The target was a CdiI immunity protein domain-containing protein from Arthrobacter, and the sequence used may represent a single domain. The binding site combined two helical stretches with their adjoining loops, presenting acidic side chains among nonpolar ones. The binder was a nanobody of 122 residues.

Target sequence: MQFETAYTAMTTSFLTLREVHLHYLNSGGSFDELEVDAYLHGLAPLPREERNCLAQALNELLDDLLAAGLPACAARATYSGSFPADGDQGVGRVDATVAGGTVLG

Starting nanobody sequence: QVQLVESGGGLVQPGGSLRLSCAASGFIFRILAMGWYRQAPGKQRELVARFINFRRAEYADSVKGRFTISGDNAKNTVYLQMNSLKPEDTAVYYCNAKIRRSPPNRSIYDYWGQGTQVTVSS

Structure prediction before any mutation:
Amino acid sequence: MQFETAYTAMTTSFLTLREVHLHYLNSGGSFDELEVDAYLHGLAPLPREERNCLAQALNELLDDLLAAGLPACAARATYSGSFPADGDQGVGRVDATVAGGTVLG
Amino acid sequence: QVQLVESGGGLVQPGGSLRLSCAASGFIFRILAMGWYRQAPGKQRELVARFINFRRAEYADSVKGRFTISGDNAKNTVYLQMNSLKPEDTAVYYCNAKIRRSPPNRSIYDYWGQGTQVTVSS
């Protein structure tokens, strides 16, 4: 599930919900901290663009940690596109209309 | 302005003990790691111990079992207990903190203390 990869990336890397949510907002996200928290725990969905914005924000924070010589989760937060990314068919989704992708970044 | 305030250090006989402390002060959004590096004359600065997210300790192989890092997240402070000191531990010990700036700036900056001398000799 896409939310599980995002949750694992955040928690394994000791990123706080506050810092993840702040970067998600700065990257164009529109949902509040409580709504993002509920999504990360599998309690409520987010729209695809918002899930991908959050995944990109997380992966950028992982990159920052690695560039600073700090440990970070080896696995990335995953994206969804035109194909199921998170276990339906084992193939990432691709939005054919987006250069730079639904994965936003 | 973030500042690191170090204390501890000094001269000690082999087998002795010292305790270093380092406190980060100023406006601090998020400390990602704090710890110590050391530099002996003619050598490169090397990691001694660091406390990552005030939860996970990492140590250089040469100090495992003799040095213990601990911390107090509420005070932005780490401590290095150095036991069974050896002449090869002689160096200037520098506190380091890796601190993330508040959004929208997400840069991680290294801050360094002034260093404190640890000398282990008979």

All structures and binding effects described here were computed, and none was measured. Residues are numbered sequentially along each chain, without an antibody numbering scheme. Every substitution was made in the binder, and each mutant was compared with the baseline, the best design up to that point.

In the starting model, the binder's CDR1 lay against the target around E19 and L70, CDR2 reached target F14, G69 and P71, and CDR3 met both helical stretches.

The R30N/R50W mutant was predicted to show weaker binding than the baseline. In CDR1, R30 had formed a salt bridge with target E19, rested against E19 and T16, and hydrogen-bonded to the F14 backbone. In CDR2, R50 had hydrogen-bonded to the backbone of target G69. The mutant could not be placed reliably. Asparagine lacks the charge and reach of arginine, and tryptophan is bulky and rigid, so either change could have contributed.

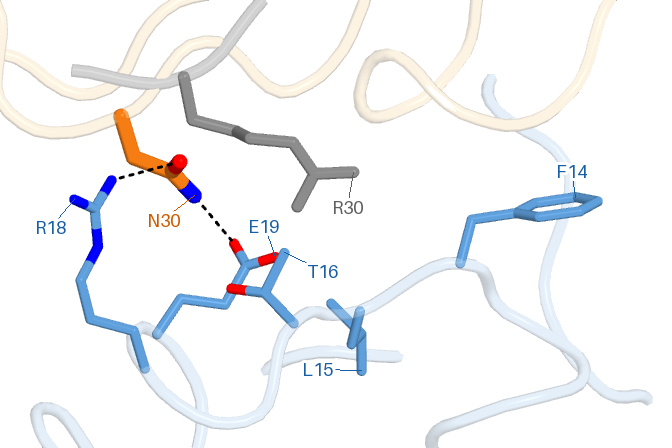
R30N is shown near target F14, T16 and E19, with the old side chain in gray, the new one in orange and target residues in blue. Dashes in these pictures mark polar contacts in a single prediction; the text follows the consensus of the predictions, so the two can differ.

The computed outcome of P104L/Y109E, both in CDR3, was a more stable complex. P104 had only grazed target N26, whereas L104 settled against target L22, a natural nonpolar partner. Position 109 made no lasting contact before or after. Elsewhere, binder R106 gained a hydrogen bond to the backbone of target E60, while binder F29 left target L22 and binder R100 lost its salt bridge to target D64. The gain may have come from this wider rearrangement as much as from the leucine. This mutant became the baseline.

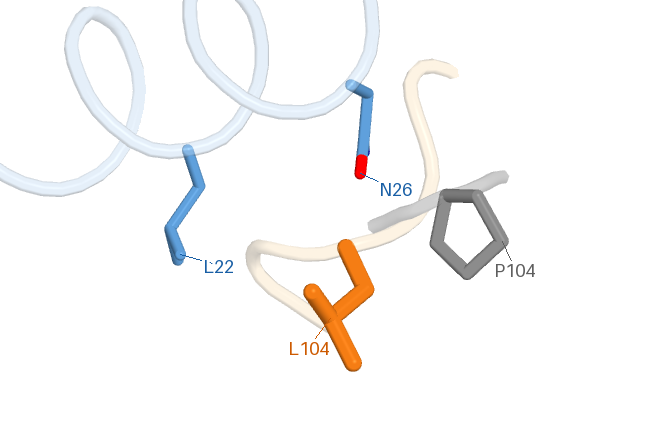
P104L is shown with target L22 and N26.

Carrying R50Y/R56M, the nanobody was predicted to bind about as well as the baseline. Y50 gave up the hydrogen bond to target G69 and merely brushed L70. Nearby in CDR2, R56 had scarcely reached target P71, while M56 lay against target F14. Methionine suits an aromatic surface, so a nonpolar gain may have offset a polar loss. Neither substitution was kept.

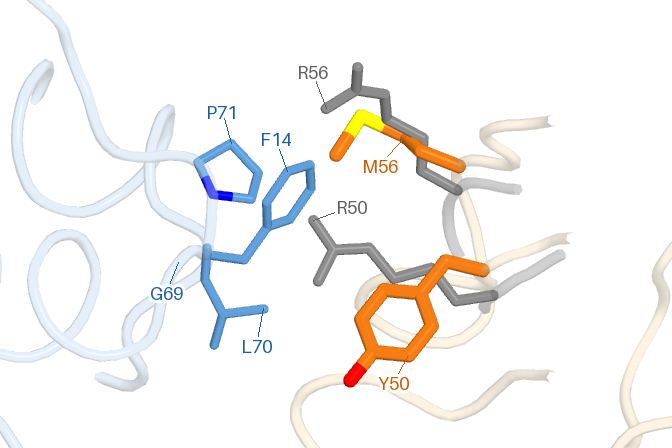
R50Y/R56M is shown with target F14, G69, L70 and P71.

With R30H/R106T, the binder appeared in the model to bind far less tightly, and no dependable placement emerged. R30 had paired with target E19. R106, in CDR3, had formed salt bridges with target E60 and D64, hydrogen-bonded to the E60 backbone and leaned on H23 and D64. Histidine is mostly neutral and threonine is short and uncharged, so charge pairing was presumably lost on both helical stretches.

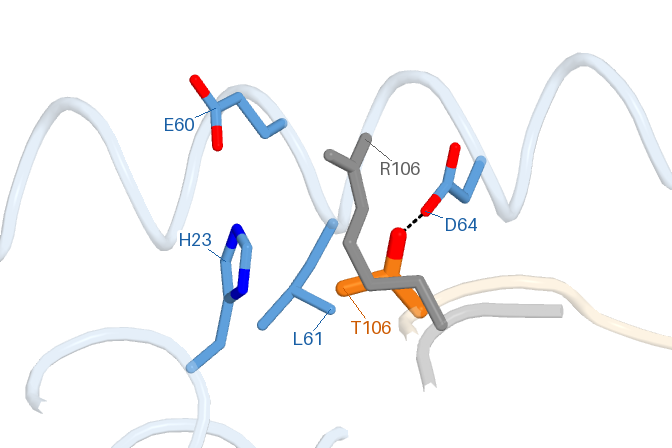
R106T is shown with target H23, E60, L61 and D64.

With R106Y/I108L, the modelled nanobody gripped the target less well. R106 had engaged the target's acidic E60 and D64, and I108 had rested on target D64, L65 and A68. The mutant bound in a different orientation. Y106 lay against target Y7, M10, T11 and L17 and made a backbone hydrogen bond to H41, while L108 met target H41 and L43. The move suggested that the original residues had helped hold CDR3 at its site, and the new contacts evidently did not compensate.

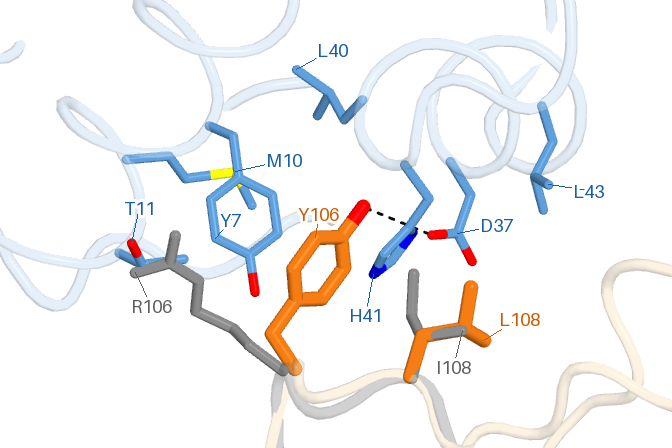
R106Y/I108L is shown near target Y7, M10, T11, H41 and L43, with the old binder laid onto the new pose.

The CDR3 change P103I/S107G brought a predicted decline in binding. P103 had sat against target L22, and I103 kept that contact while adding target R18. Position 107 had no persistent partner in either form. However, binder L104 lost target L22, and binder R106 lost its hydrogen bond to the target E60 backbone. Removing a proline and introducing a glycine both free the backbone, which may have unsettled the loop.

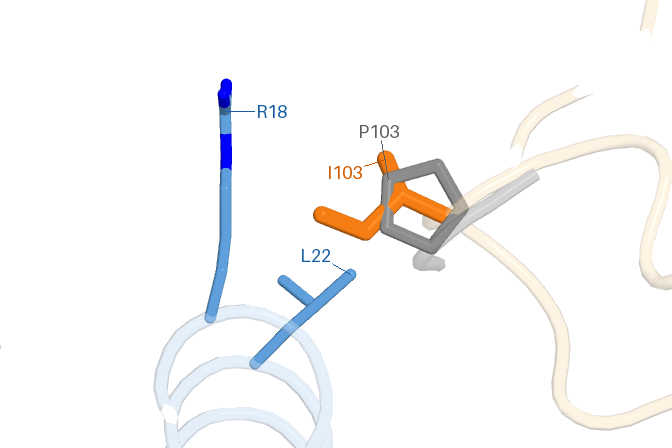
P103I is shown with target R18 and L22.

The N53K/R100H mutant was expected to show much weaker binding than the baseline, and its position on the target was uncertain. N53, in CDR2, had rested on target F14. R100, in CDR3, had lain along target E19 and formed a salt bridge with it. Histidine would be a poor partner for that carboxylate, and lysine may have fitted badly beside F14, but the two effects could not be separated.

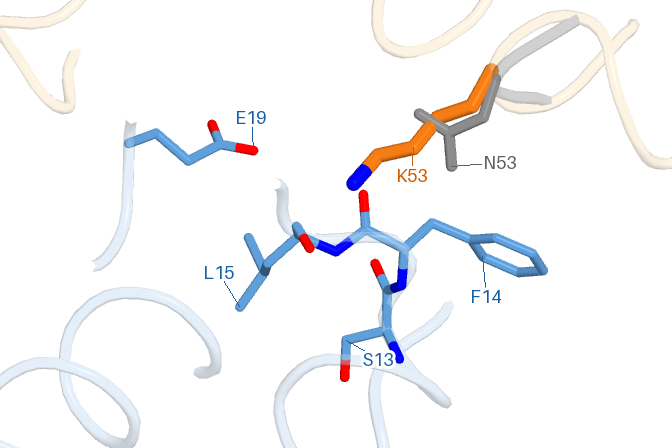
N53K is shown near target S13, F14, L15 and E19, with the mutant laid onto the earlier design's pose.

The computed outcome of R50W/R56Y was a less stable complex. W50 lost the hydrogen bond to target G69 and found no regular contact in exchange. Y56 lay against target F14, as methionine had. Both mutants containing W50 had now fallen behind, whereas the one containing Y50 had held level, hinting that the larger ring fitted poorly beside this target loop.

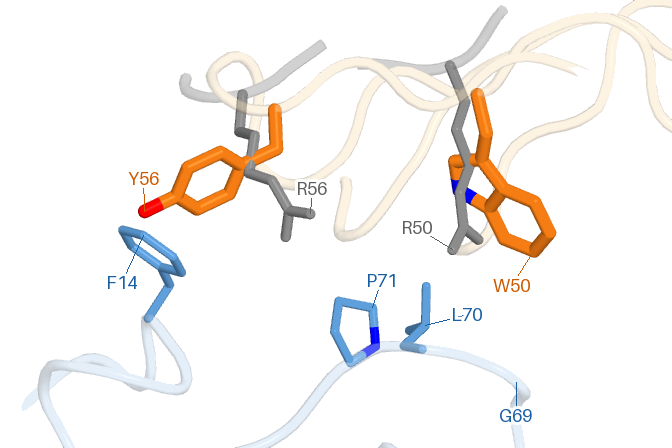
R50W/R56Y is shown with target F14, G69, L70 and P71.

Carrying F29G/L32Y/N53L, the nanobody was predicted to be a far weaker binder. In CDR1, F29 had lain against target E19 and L32 against target L70, while N53 had met target F14. No convincing complex was obtained. Tyrosine may have crowded the leucine pairing, or position 53 may have needed its small polar side chain, but the three changes could not be judged individually.

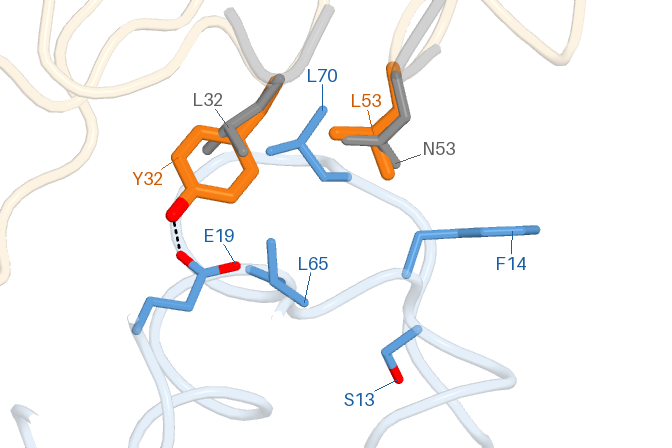
L32Y and N53L are shown with target F14, E19, L65 and L70.

With F29R/K98L/R106F, the binder appeared in the calculations to bind much less tightly and had no well-defined position. Besides replacing F29 next to target E19, the mutant removed two basic CDR3 residues. K98 had hydrogen-bonded to the backbone of target A68 and lain along L70, and R106 had paired with target E60 and D64. Leucine and phenylalanine side chains can supply neither hydrogen bonds nor charge, and the new arginine in CDR1 apparently could not make up for that.

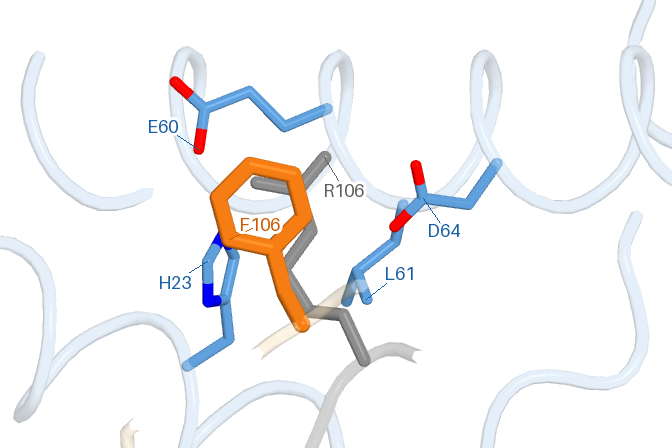
R106F is shown with target H23, E60, L61 and D64.

With P103I/R106T, the predicted grip on the target was far worse. I103 kept the contact with target L22 and added a backbone hydrogen bond to N26. T106 touched target H23 and L61 and hydrogen-bonded to D64, but the salt bridges with E60 and D64 were gone. Binder F29 regained target L22 as binder L104 lost it. The drop exceeded that of P103I/S107G, suggesting that a neutral hydrogen bond was a poor substitute for arginine's charge pairing.

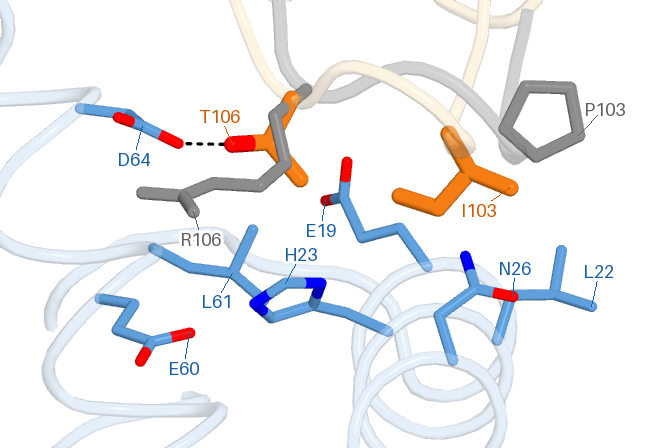
P103I/R106T is shown with target L22, H23, N26, E60, L61 and D64.

The change R30T/E109K led to a steep decline in computed binding. T30 only skimmed target E19, losing the salt bridge, the contact with T16 and the hydrogen bond to the F14 backbone. Binder L104 also slipped off target L22. K109, like the glutamate, had no stable contact. The loss of R30 was therefore the more direct explanation, although the charge reversal at 109 could have acted from a distance.

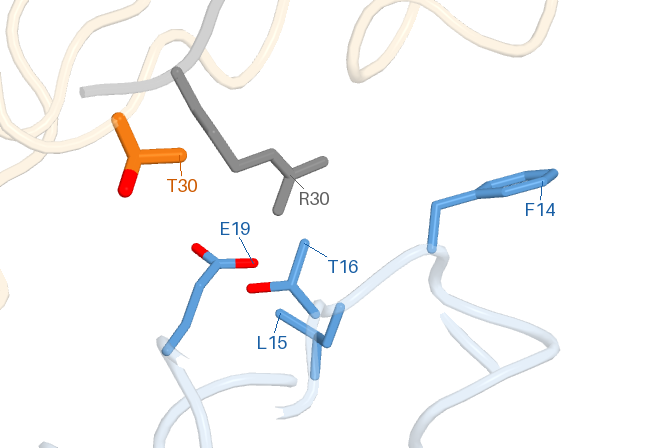
R30T is shown with target F14, L15, T16 and E19.

The R55G/R56G mutant was predicted to show weaker binding than the baseline. R55 had lain against target F14, and R56 had been at the fringe of target P71. Neither glycine maintained a contact. An arginine side chain can cover an aromatic ring, so uncovering F14 was a plausible cost, as was the extra flexibility of adjacent glycines in CDR2.

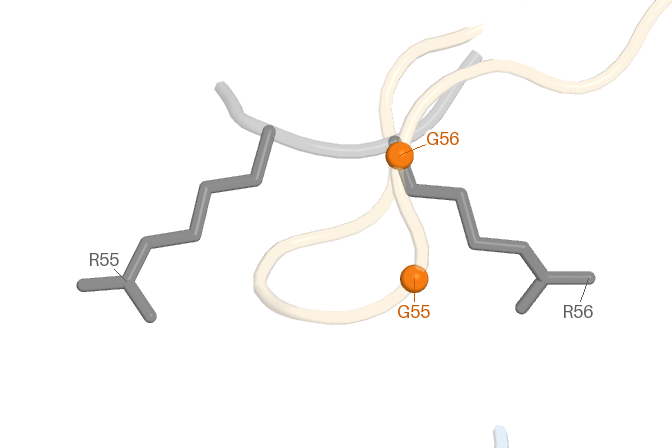
R55G/R56G is shown with the old binder laid onto the new pose and no target residue close enough to be drawn.

The modelled outcome of A33V/R100F was a greatly destabilized complex, with no trustworthy binding orientation. A33, in CDR1, had made only glancing contact with target L70, whereas R100 had formed a salt bridge with target E19. Phenylalanine offers a carboxylate no countercharge. The result echoed that of the mutant containing R100H, though the added bulk of V33 may also have mattered.

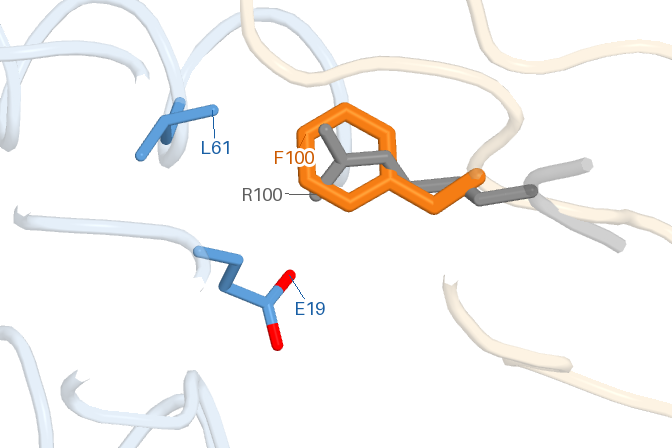
R100F is shown with target E19 and L61.

Carrying L32G/P103A, the nanobody was expected to be a much weaker binder than the baseline. L32 had rested firmly on target L70 and P103 on target L22, but the smaller replacements hardly reached those leucines. Binder R30 also lost target T16, while binder K98 moved against target A68. Thinning the nonpolar contact at two separate points probably accounted for the loss.

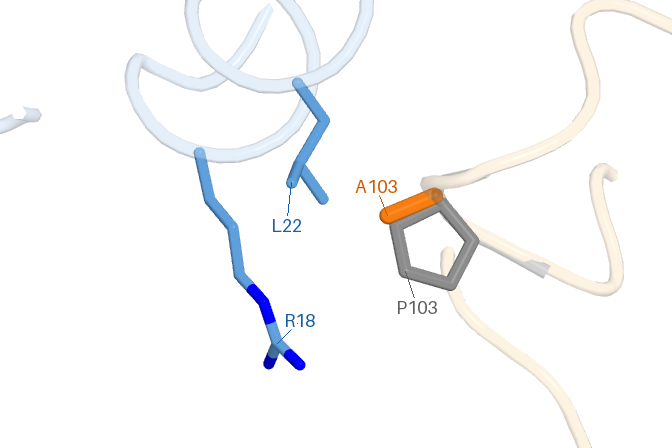
P103A is shown with target R18 and L22.

With I52V/R56I, both in CDR2, the binder appeared in the model to bind more tightly. V52 preserved the contact that isoleucine had made with target P71. Position 56 traded a faint touch on target P71 for an equally faint one on F14, and binder P103 gained contact with target E19. Isoleucine is compatible with a phenyl ring, but these small shifts did not clearly explain the gain. Both substitutions entered the baseline.

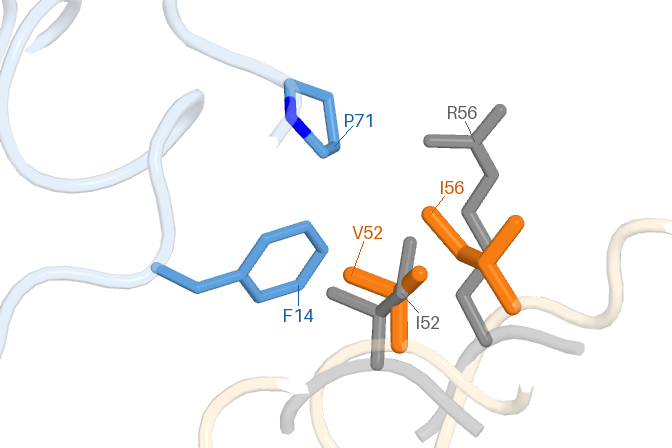
I52V/R56I is shown with target F14 and P71.

With F29G/V52I/L104G, the nanobody was predicted to grip the target better. G29 gave up the contact with target E19, the restored I52 stayed against target P71, and G104 only brushed target L22 and N26 where leucine had rested on L22. The contacts did not explain the improvement, although the glycines may have let their loops settle more easily. The result also suggested that F29G alone had not caused the large loss seen with F29G/L32Y/N53L. This mutant became the baseline.

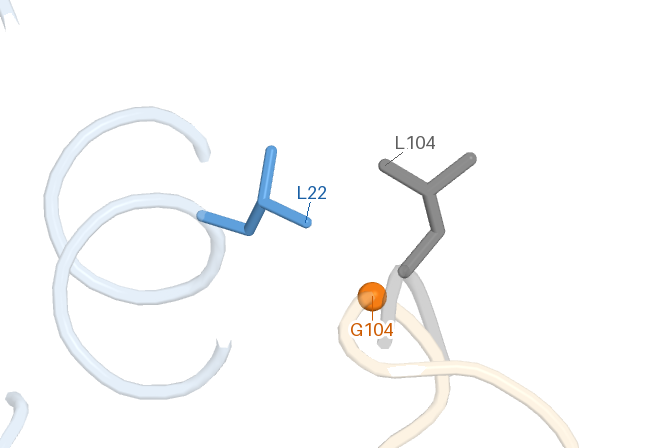
L104G is shown with target L22.

That design was the best overall. It differed from the starting nanobody by F29G/R56I/P104G/Y109E and was predicted to bind far more strongly, with a confidently modelled interface in which I56 now lay against target F14.

Final nanobody sequence: QVQLVESGGGLVQPGGSLRLSCAASGFIGRILAMGWYRQAPGKQRELVARFINFRIAEYADSVKGRFTISGDNAKNTVYLQMNSLKPEDTAVYYCNAKIRRSPGNRSIEDYWGQGTQVTVSS

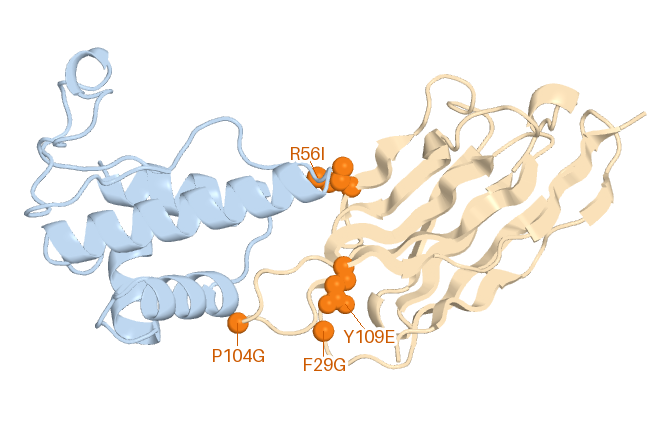
The final complex is shown with the target in pale blue, the binder in pale orange and side chains that differ from the start as orange spheres.

For this target, the predictions favored long, positively charged side chains opposite the acidic residues: binder R30 and R100 at target E19, and binder R106 at target E60 and D64. Every mutant that replaced one of these arginines fell behind, although none was changed alone. Binder K98 and R50 supplied hydrogen bonds to the backbone of target A68 and G69, with R50 apparently the more dispensable.

Around these polar anchors, the models favored moderately sized nonpolar residues: binder L32 on target L70, binder P103 on target L22, binder I108 on the target surface from D64 to L70, and isoleucine or valine at binder position 52 on target P71. Target F14 was best served by binder N53, R55 and I56 together. Binder positions 29 and 104 needed no side chain, and E109 was retained without a direct contact. The predictions argued against neutralizing the anchoring arginines, placing tryptophan at 50, replacing L32, N53 or P103, or stripping both 55 and 56 to glycine.